Mutations in a minibinder against cyclic pyranopterin monophosphate synthase

The target is cyclic pyranopterin monophosphate synthase from Actinomycetes.

Target sequence: MTDTPRPEGADHPSGFTHLDRSGAARMVDVSEKRVSARTATATGRVLLAPEAVAALRGGEVPKGDALAVARIAGIQGAKRTPDLVPLCHPIAVHGVDVDLTVVDEGVDISATVRTADRTGVEMEALTCVMTAALGLVDMVKAIDPEAEVTRVRVEEKTGGKKGDWRRGE

Starting binder sequence: HHRYRRLKRQKEMTMNKLQSEANENIEEQEAFAEHHHHHHHHHHHHHGHARIEKLKRDFKSYRKVVEKRFERELKEAEDDH

Modelled complex:
Amino acid sequence: MTDTPRPEGADHPSGFTHLDRSGAARMVDVSEKRVSARTATATGRVLLAPEAVAALRGGEVPKGDALAVARIAGIQGAKRTPDLVPLCHPIAVHGVDVDLTVVDEGVDISATVRTADRTGVEMEALTCVMTAALGLVDMVKAIDPEAEVTRVRVEEKTGGKKGDWRRGE
Amino acid sequence: HHRYRRLKRQKEMTMNKLQSEANENIEEQEAFAEHHHHHHHHHHHHHGHARIEKLKRDFKSYRKVVEKRFERELKEAEDDH
Repeated sequence: MTDTPRPEGADHPSGFTHLDRSGAARMVDVSEKRVSARTATATGRVLLAPEAVAALRGGEVPKGDALAVARIAGIQGAKRTPDLVPLCHPIAVHGVDVDLTVVDEGVDISATVRTADRTGVEMEALTCVMTAALGLVDMVKAIDPEAEVTRVRVEEKTGGKKGDWRRGE
Repeated sequence: HHRYRRLKRQKEMTMNKLQSEANENIEEQEAFAEHHHHHHHHHHHHHGHARIEKLKRDFKSYRKVVEKRFERELKEAEDDH
């Protein structure tokens, strides 16, 4: 197997050596997208008052297990991304890991989405973080009506044709 | 009483939908774990099992939260009636 697919539309040697003799103008020596294992990781933060942080740590959120609800909301959001983001097409989401870490300032959210497809899943990872954050806010809003979702961003992508990518310093 | 009956039907539909979603997500994770099991034996099997168990617990917790909400709404509808 060749490890170096040829760029689409960039194969233009003098005389178009890849054109067939019948003049079929599209002898296509272009690279093709392949189905591959792909991941994307996004993060976000929910800023919370100390009272809400204490309630999360103590398991005392009146509505119930806020972190579990947030994780499920994130998974549902990742799978519903085409319904929410108009230019995204359906992708088979093969796995979603959502981690919520309670810290002094609130909750840090990290979401990793995995697929085997021809396109990446960074929008699914972002949607996952956003909907996990919304689920969390809804569970704690009686305690902290000023909860704030902030700094939602893609941190890392793997498995694409361009190779792996990680947010720089 | 129209409101009460509508809420009861909505609760039944919602809880059934939640169970279907839980089953689907768990089945997907089980299938994914079995695919990787064929390549990596014991370590992947143990990690996949723990992930599946966590997902089951999270869906159970989520179901309880939704059910509690419906129980509260039904009580309010009954009191108004």

All structures and binding effects described here are predicted by computation, not measured in a laboratory.

The first variant is E21A+N25A+F59I. Binder Glu21 and Asn25, on helix 1, hydrogen-bond to target Gln76 and Lys79, while Phe59, on helix 2, rests on target Ile72. The combination is expected to hurt badly. All three replacements only graze those partners, probably because they are too short and alanine has no polar group to offer. The starting design remains the incumbent.

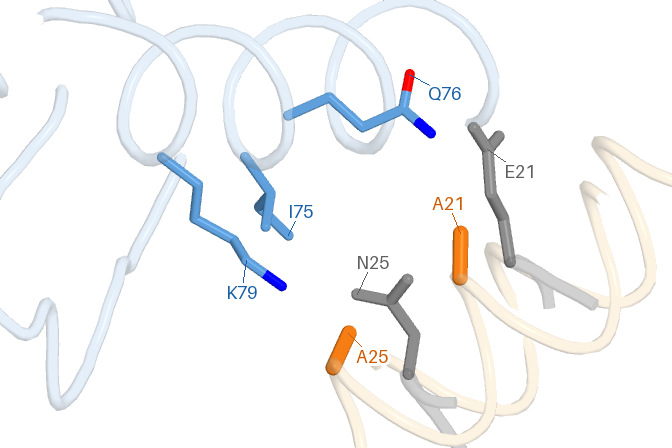
N25A and E21A beside target Ile75, Gln76 and Lys79, with old side chains gray, new ones orange and target residues blue. Dashes in these pictures mark polar contacts in a single prediction; a bond that most other predictions lack is treated as absent in the text.

E28L+L55Y+D58A alters Glu28, which forms a salt bridge with target Lys79, and Leu55, which brushes target Ile72 and Ile75. It also replaces Asp58, which lies against target Ala68, Arg71 and Ile72 and pairs with the arginine's charge. This is expected to hurt severely, and no reliable bound structure emerges. Removing two salt bridges while adding a bulky ring could explain it.

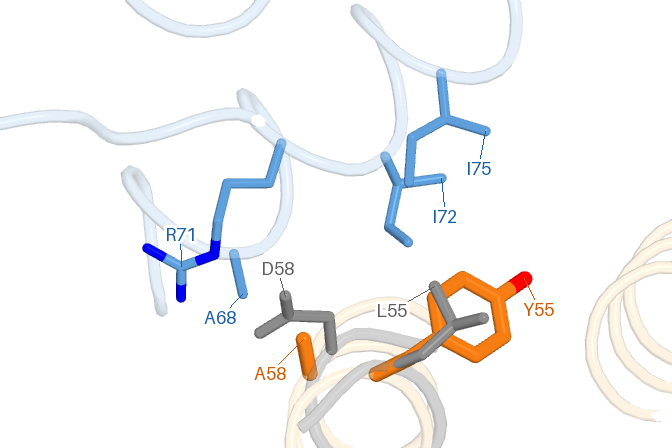
D58A and L55Y, laid onto the earlier pose, near target Ala68, Arg71 and Ile72.

D58Q+Y62V changes the same aspartate along with Tyr62, which covers target Val69 and Ile72. Again the mutations are expected to hurt greatly, with no dependable pose. Glutamine lacks the charge that complements target Arg71, and valine offers much less surface than tyrosine.

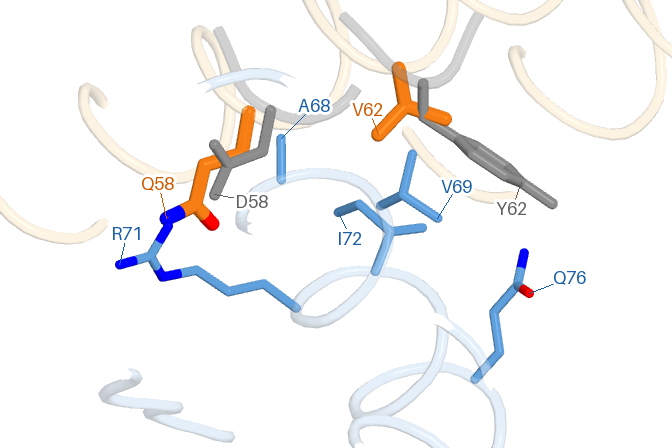
D58Q and Y62V with target Val69, Arg71 and Ile72.

R51W+D58E+Y62R revisits those two positions and replaces Arg51, which pairs with target Asp97 but sits near the like charge of target Arg114. The set is expected to hurt heavily, and its placement is uncertain. Keeping an acid at 58 does not suffice here, perhaps because one salt bridge is removed and a charge is put where the target is hydrophobic.

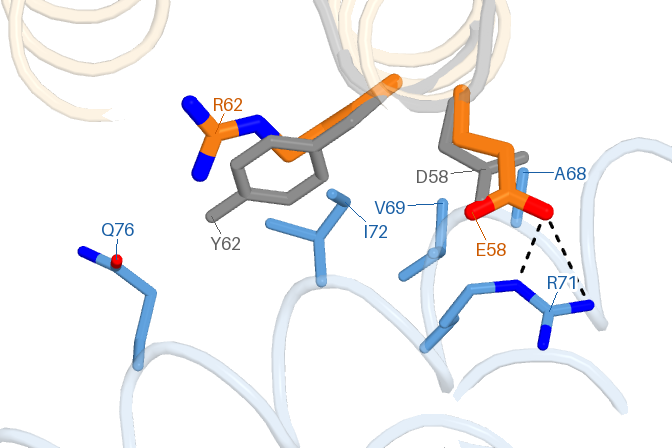
D58E and Y62R with target Val69, Arg71 and Ile72.

In F32L+F59W+S61P, the outgoing Phe32 skims target His94, Phe59 contacts target Ile72, and Ser61 meets target Asp65. These changes are expected to hurt a great deal. Leu32 settles on target His94 and Pro61 adds target Ala68, but Trp59 hardly reaches Ile72, and binder Lys68 loses its hydrogen bond to the backbone of target Pro62. Proline may strain helix 2, since it cannot donate a backbone hydrogen bond.

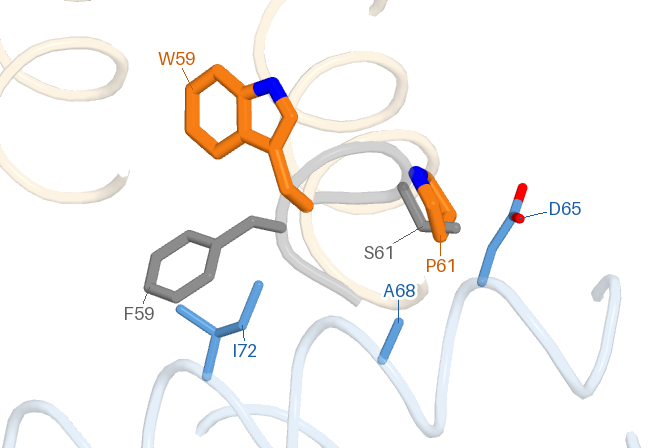
S61P and F59W beside target Asp65, Ala68 and Ile72.

E21G+F32N+R51L replaces the binder's partners for target Gln76, His94 and Asp97, respectively. It is expected to hurt substantially. Asn32 bonds to the backbone of target His94, but binder Gln29 loses its own bond there. Gly21 makes no lasting contact and Leu51 scarcely meets target Asp97, so the loss of two polar anchors is a plausible cause.

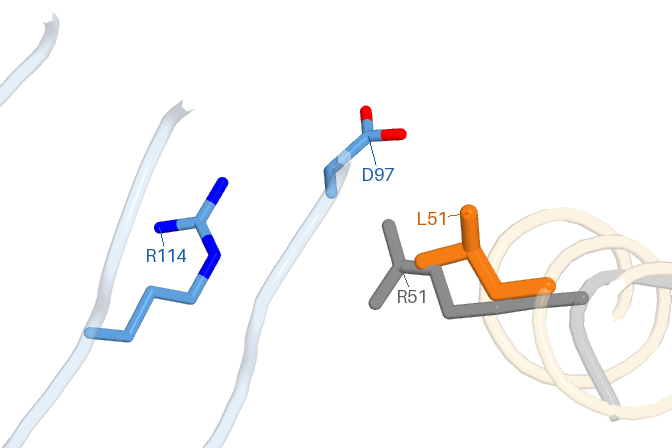
R51L near target Asp97 and Arg114.

L55V+S61R+V65D changes Leu55, beside target Ile72 and Ile75, Ser61, against target Asp65, and Val65, which nestles among target Lys63, Gly64, Val69 and Met139. The trio is expected to hurt sharply, leaving no trustworthy pose. One suspect is the aspartate, which would be costly to bury against valine and methionine.

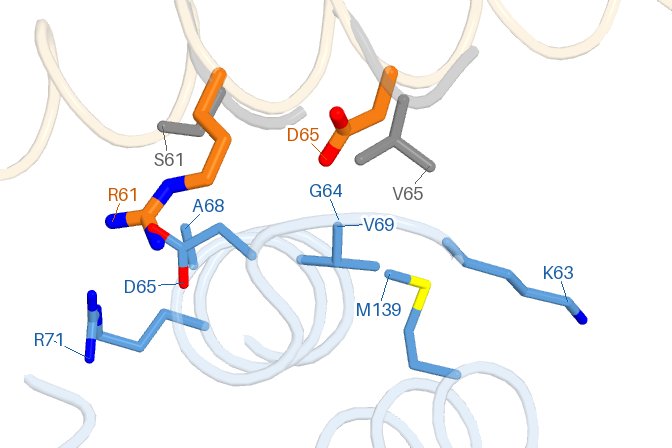
V65D and S61R, laid onto the earlier pose, near target Asp65, Val69 and Met139.

E28M+K54F+F59Y replaces the acid paired with target Lys79, the ring on target Ile72, and Lys54, which leans on target Arg71 despite their shared charge. Together they are expected to hurt considerably. Met28 moves to target His94, binder Glu24 takes over Lys79, and Tyr59 keeps Ile72. Phe54 finds no stable partner, however, and backbone bonds to target His94 and Pro62 disappear, which may outweigh the gains.

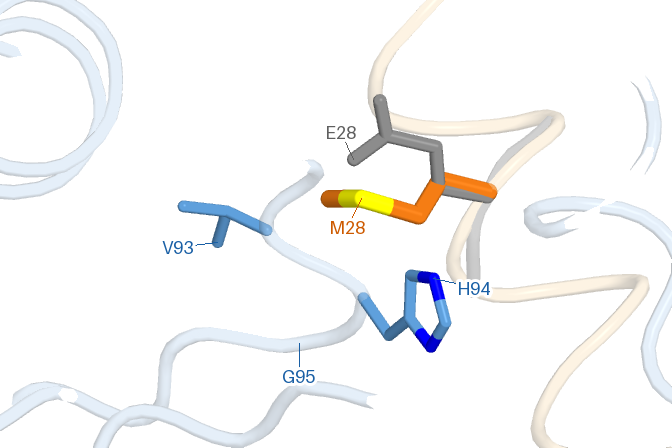
E28M near target Val93, His94 and Gly95, with the old binder laid onto the new pose.

H2R+Q29W+K54R involves His2, which has no regular target contact, Gln29, bonded to the backbone of target His94, and Lys54, on target Arg71. This variant is expected to help, and it becomes the incumbent. Arg54 stays against Arg71 while adding salt bridges to target Asp97 and Asp99 and a hydrogen bond to the backbone of target Val98. Arginine's long reach and branched tip probably suit this acidic strand. Trp29 lies on target Gly95 and Asp97, binder Tyr62 gains a bond to target Gln76, and Arg2 remains unengaged.

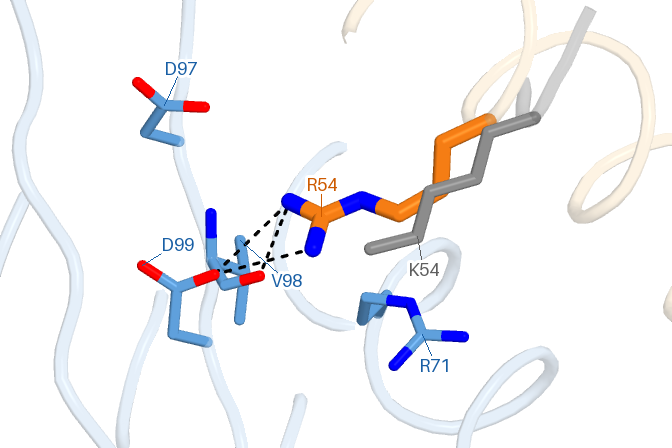
K54R with target Arg71, Asp97, Val98 and Asp99.

H42Q+D58E+V65M changes the noncontacting His42, the aspartate paired with target Arg71, and the valine on target Val69 and Met139. It is expected to hurt badly, and no convincing complex forms. Both interface mutations keep the general chemistry but lengthen the side chain, suggesting that at least one site has little spare room.

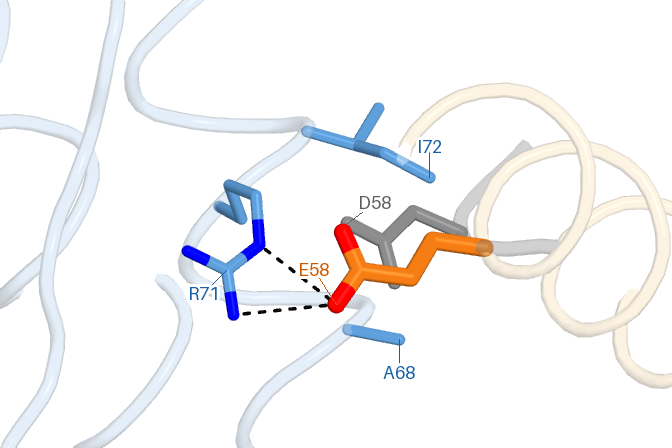
D58E with target Ala68, Arg71 and Ile72.

W29Q+Y62W reverts the tryptophan on target Gly95 and Asp97 and enlarges the tyrosine that touches target Val69, Ile72 and Gln76. The pair is expected to hurt, though less than the earlier setbacks. The binder shifts, Gln29 only brushes the target strand, and Trp62 keeps the hydrophobic contacts without the Gln76 bond. Either loss could be responsible.

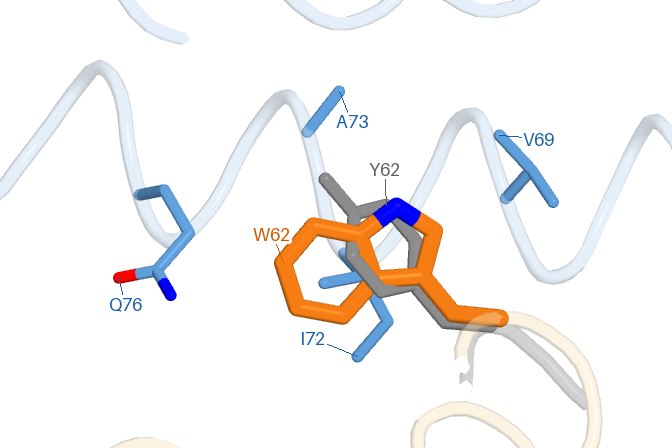
Y62W with target Val69, Ile72 and Gln76.

E21D+R51K+S61T makes conservative changes to Glu21, now engaging target Gln76 and Arg80, Arg51, paired with target Asp97, and Ser61, lightly touching target Asp65 and Ala68. The result is expected to hurt markedly. Lys51 keeps its salt bridge and Thr61 packs more closely, but Asp21 loses both polar interactions. In this setting the shorter acid seems to fall short.

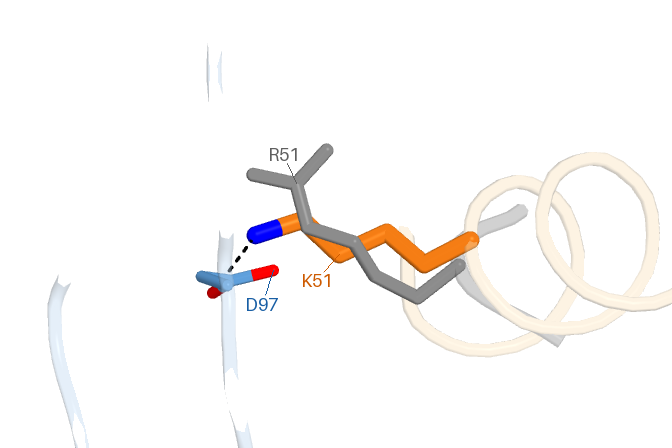
R51K beside target Asp97.

L18V+E21D+L55K shortens the same glutamate and replaces two lightly engaged leucines, Leu18 near target Gln76 and Leu55 near target Ile72 and Ile75. This too is expected to hurt greatly. Lys55 reaches target Asp97 and the backbone of Val96, but the binder moves, Val18 loses contact, and neither Asp21 nor Tyr62 bonds to target Gln76. The new interactions apparently fail to make up for these losses.

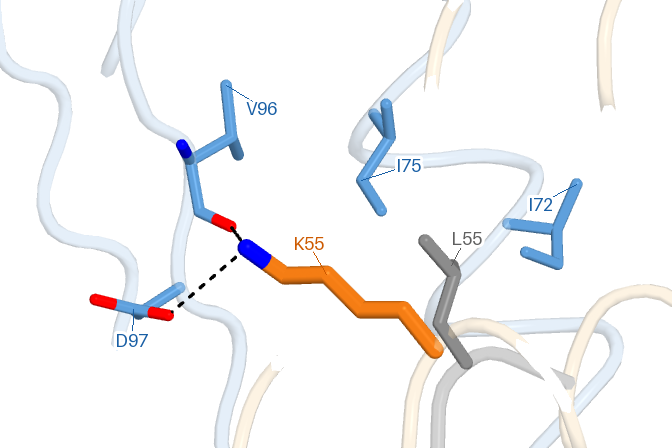
L55K with target Ile72, Ile75, Val96 and Asp97.

E28D+R54K shortens the acid facing target Lys79 and reverts the arginine that engages target Asp97, Val98 and Asp99. Although both charges are preserved, the change is expected to hurt severely. Asp28 keeps its salt bridge, whereas Lys54 loses all three strand partners and the pose shifts. This supports a role for arginine's shape at 54, although the mutation is not tested alone.

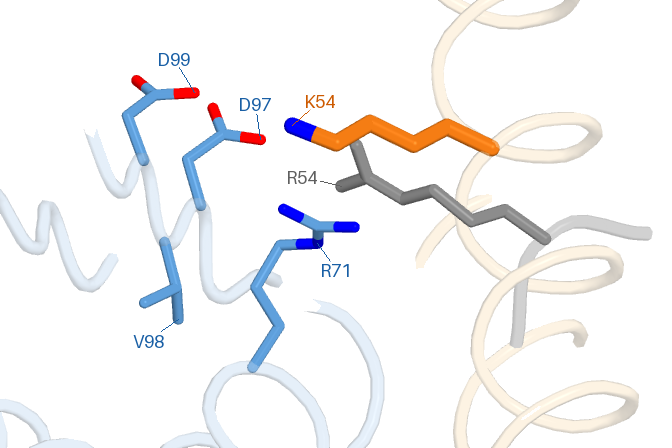
R54K with target Arg71, Asp97, Val98 and Asp99.

E21D+N25Q+E28Y changes three successive turns of helix 1, where Glu21 engages target Gln76 and Arg80, and Asn25 and Glu28 share target Lys79. The combination is expected to help and takes over as the incumbent. Gln25 lies against target Ile75, Lys79 and Val96 and hydrogen-bonds to the backbone of His94 and Val96, probably thanks to its extra length. Tyr28 covers target His94 and Gly95, while binder Glu24 picks up Lys79. Asp21 keeps both polar partners this time, so its fit appears to depend on the accompanying mutations.

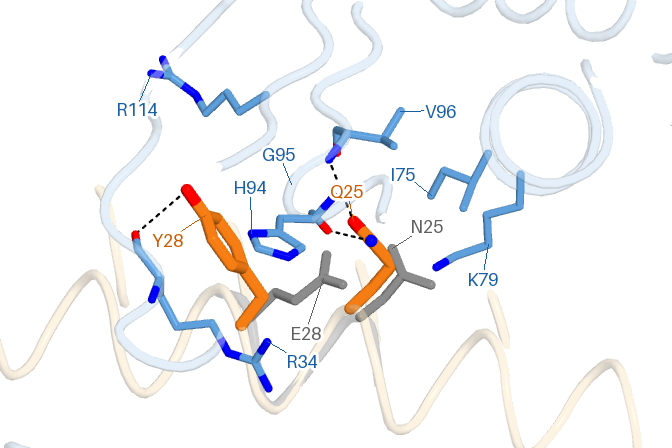
N25Q and E28Y near target Lys79, His94, Gly95 and Val96, with the old binder laid onto the new pose.

Y28W+D58L enlarges the ring on target His94 and Gly95 and removes the acid paired with target Arg71. These mutations are expected to hurt heavily, and the binder has no reliable placement. Every variant altering Asp58 has behaved this way, which casts suspicion on the leucine, but tryptophan may also fit poorly.

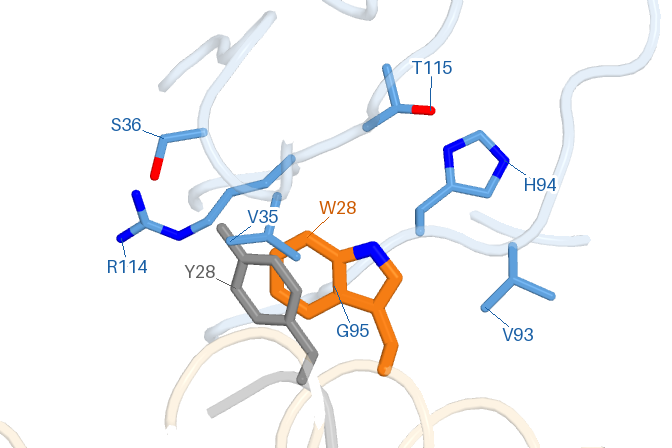
Y28W near target His94, Gly95 and Arg114.

L18A+A22I trims Leu18, which grazes target Ile72 and Gln76, and enlarges Ala22, which has no consistent contact. The exchange is expected to help, making this the incumbent. Ile22 packs against target Ile72, plausibly supplying hydrophobic contact beyond alanine's reach, while Ala18 remains peripheral. The pose shifts, bringing binder His47 to target Asp97 and Arg51 to target Asp99. Contacts lost along the way are Trp29 with target Gly95, Phe59 with target Ile72, and the bond from Tyr62 to target Gln76.

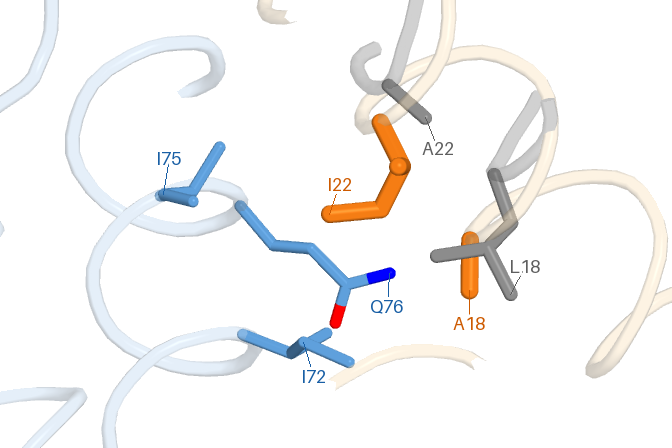
L18A and A22I with target Ile72, Ile75 and Gln76.

H40G+Y62F changes a loop histidine with no target partner and removes the hydroxyl from the tyrosine on target Ile72. It is expected to make little difference, so the incumbent stays. Gly40 remains unengaged and Phe62 preserves the packing, suggesting that the ring is enough in this pose.

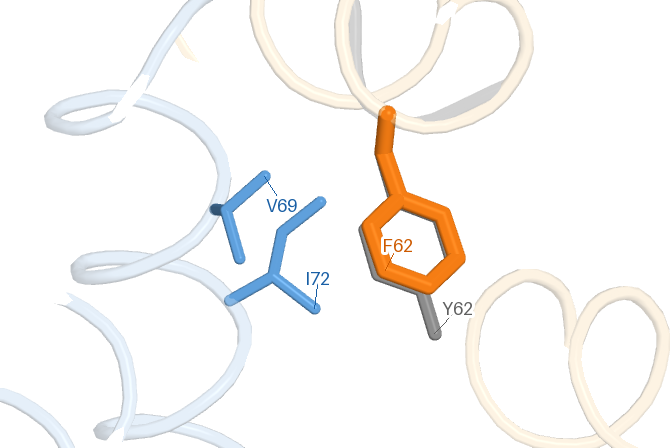
Y62F with target Val69 and Ile72.

The best design overall carries H2R+L18A+E21D+A22I+N25Q+E28Y+Q29W+K54R. It is predicted to bind far better than the starting design, with a confidently modelled interface.

Final binder sequence: HRRYRRLKRQKEMTMNKAQSDINEQIEYWEAFAEHHHHHHHHHHHHHGHARIERLKRDFKSYRKVVEKRFERELKEAEDDH

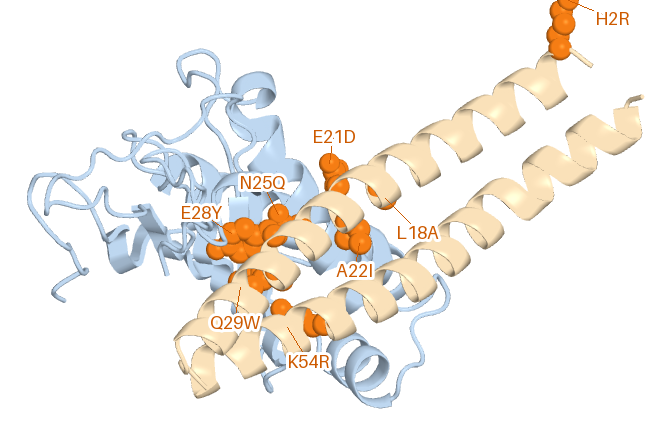
The final complex, with the target pale blue, the binder pale orange and side chains that differ from the start as orange spheres.

The predictions favor a binder that spans the target's helix around Ile72 and the strand from His94 to Asp99, though every variant combines mutations and individual roles are inferred. On binder helix 2, they favor arginines at 51 and 54 for target Asp97 and Asp99, aspartate at 58 for target Arg71, tyrosine or phenylalanine at 62 for target Ile72, and a compact hydrophobic residue at 65 for target Val69 and Met139. On helix 1, they favor acids at 21 and 24 for target Arg80 and Lys79, isoleucine at 22 for target Ile72, glutamine at 25 for the strand's backbone, and tyrosine at 28 over target His94 and Gly95.

They argue against replacing Asp58, putting charges at 62 or 65, introducing proline into helix 2, and cutting the polar residues at 21 and 25 back to alanine. Matching charge alone appears insufficient, so even swaps between lysine and arginine or aspartate and glutamate need checking in context.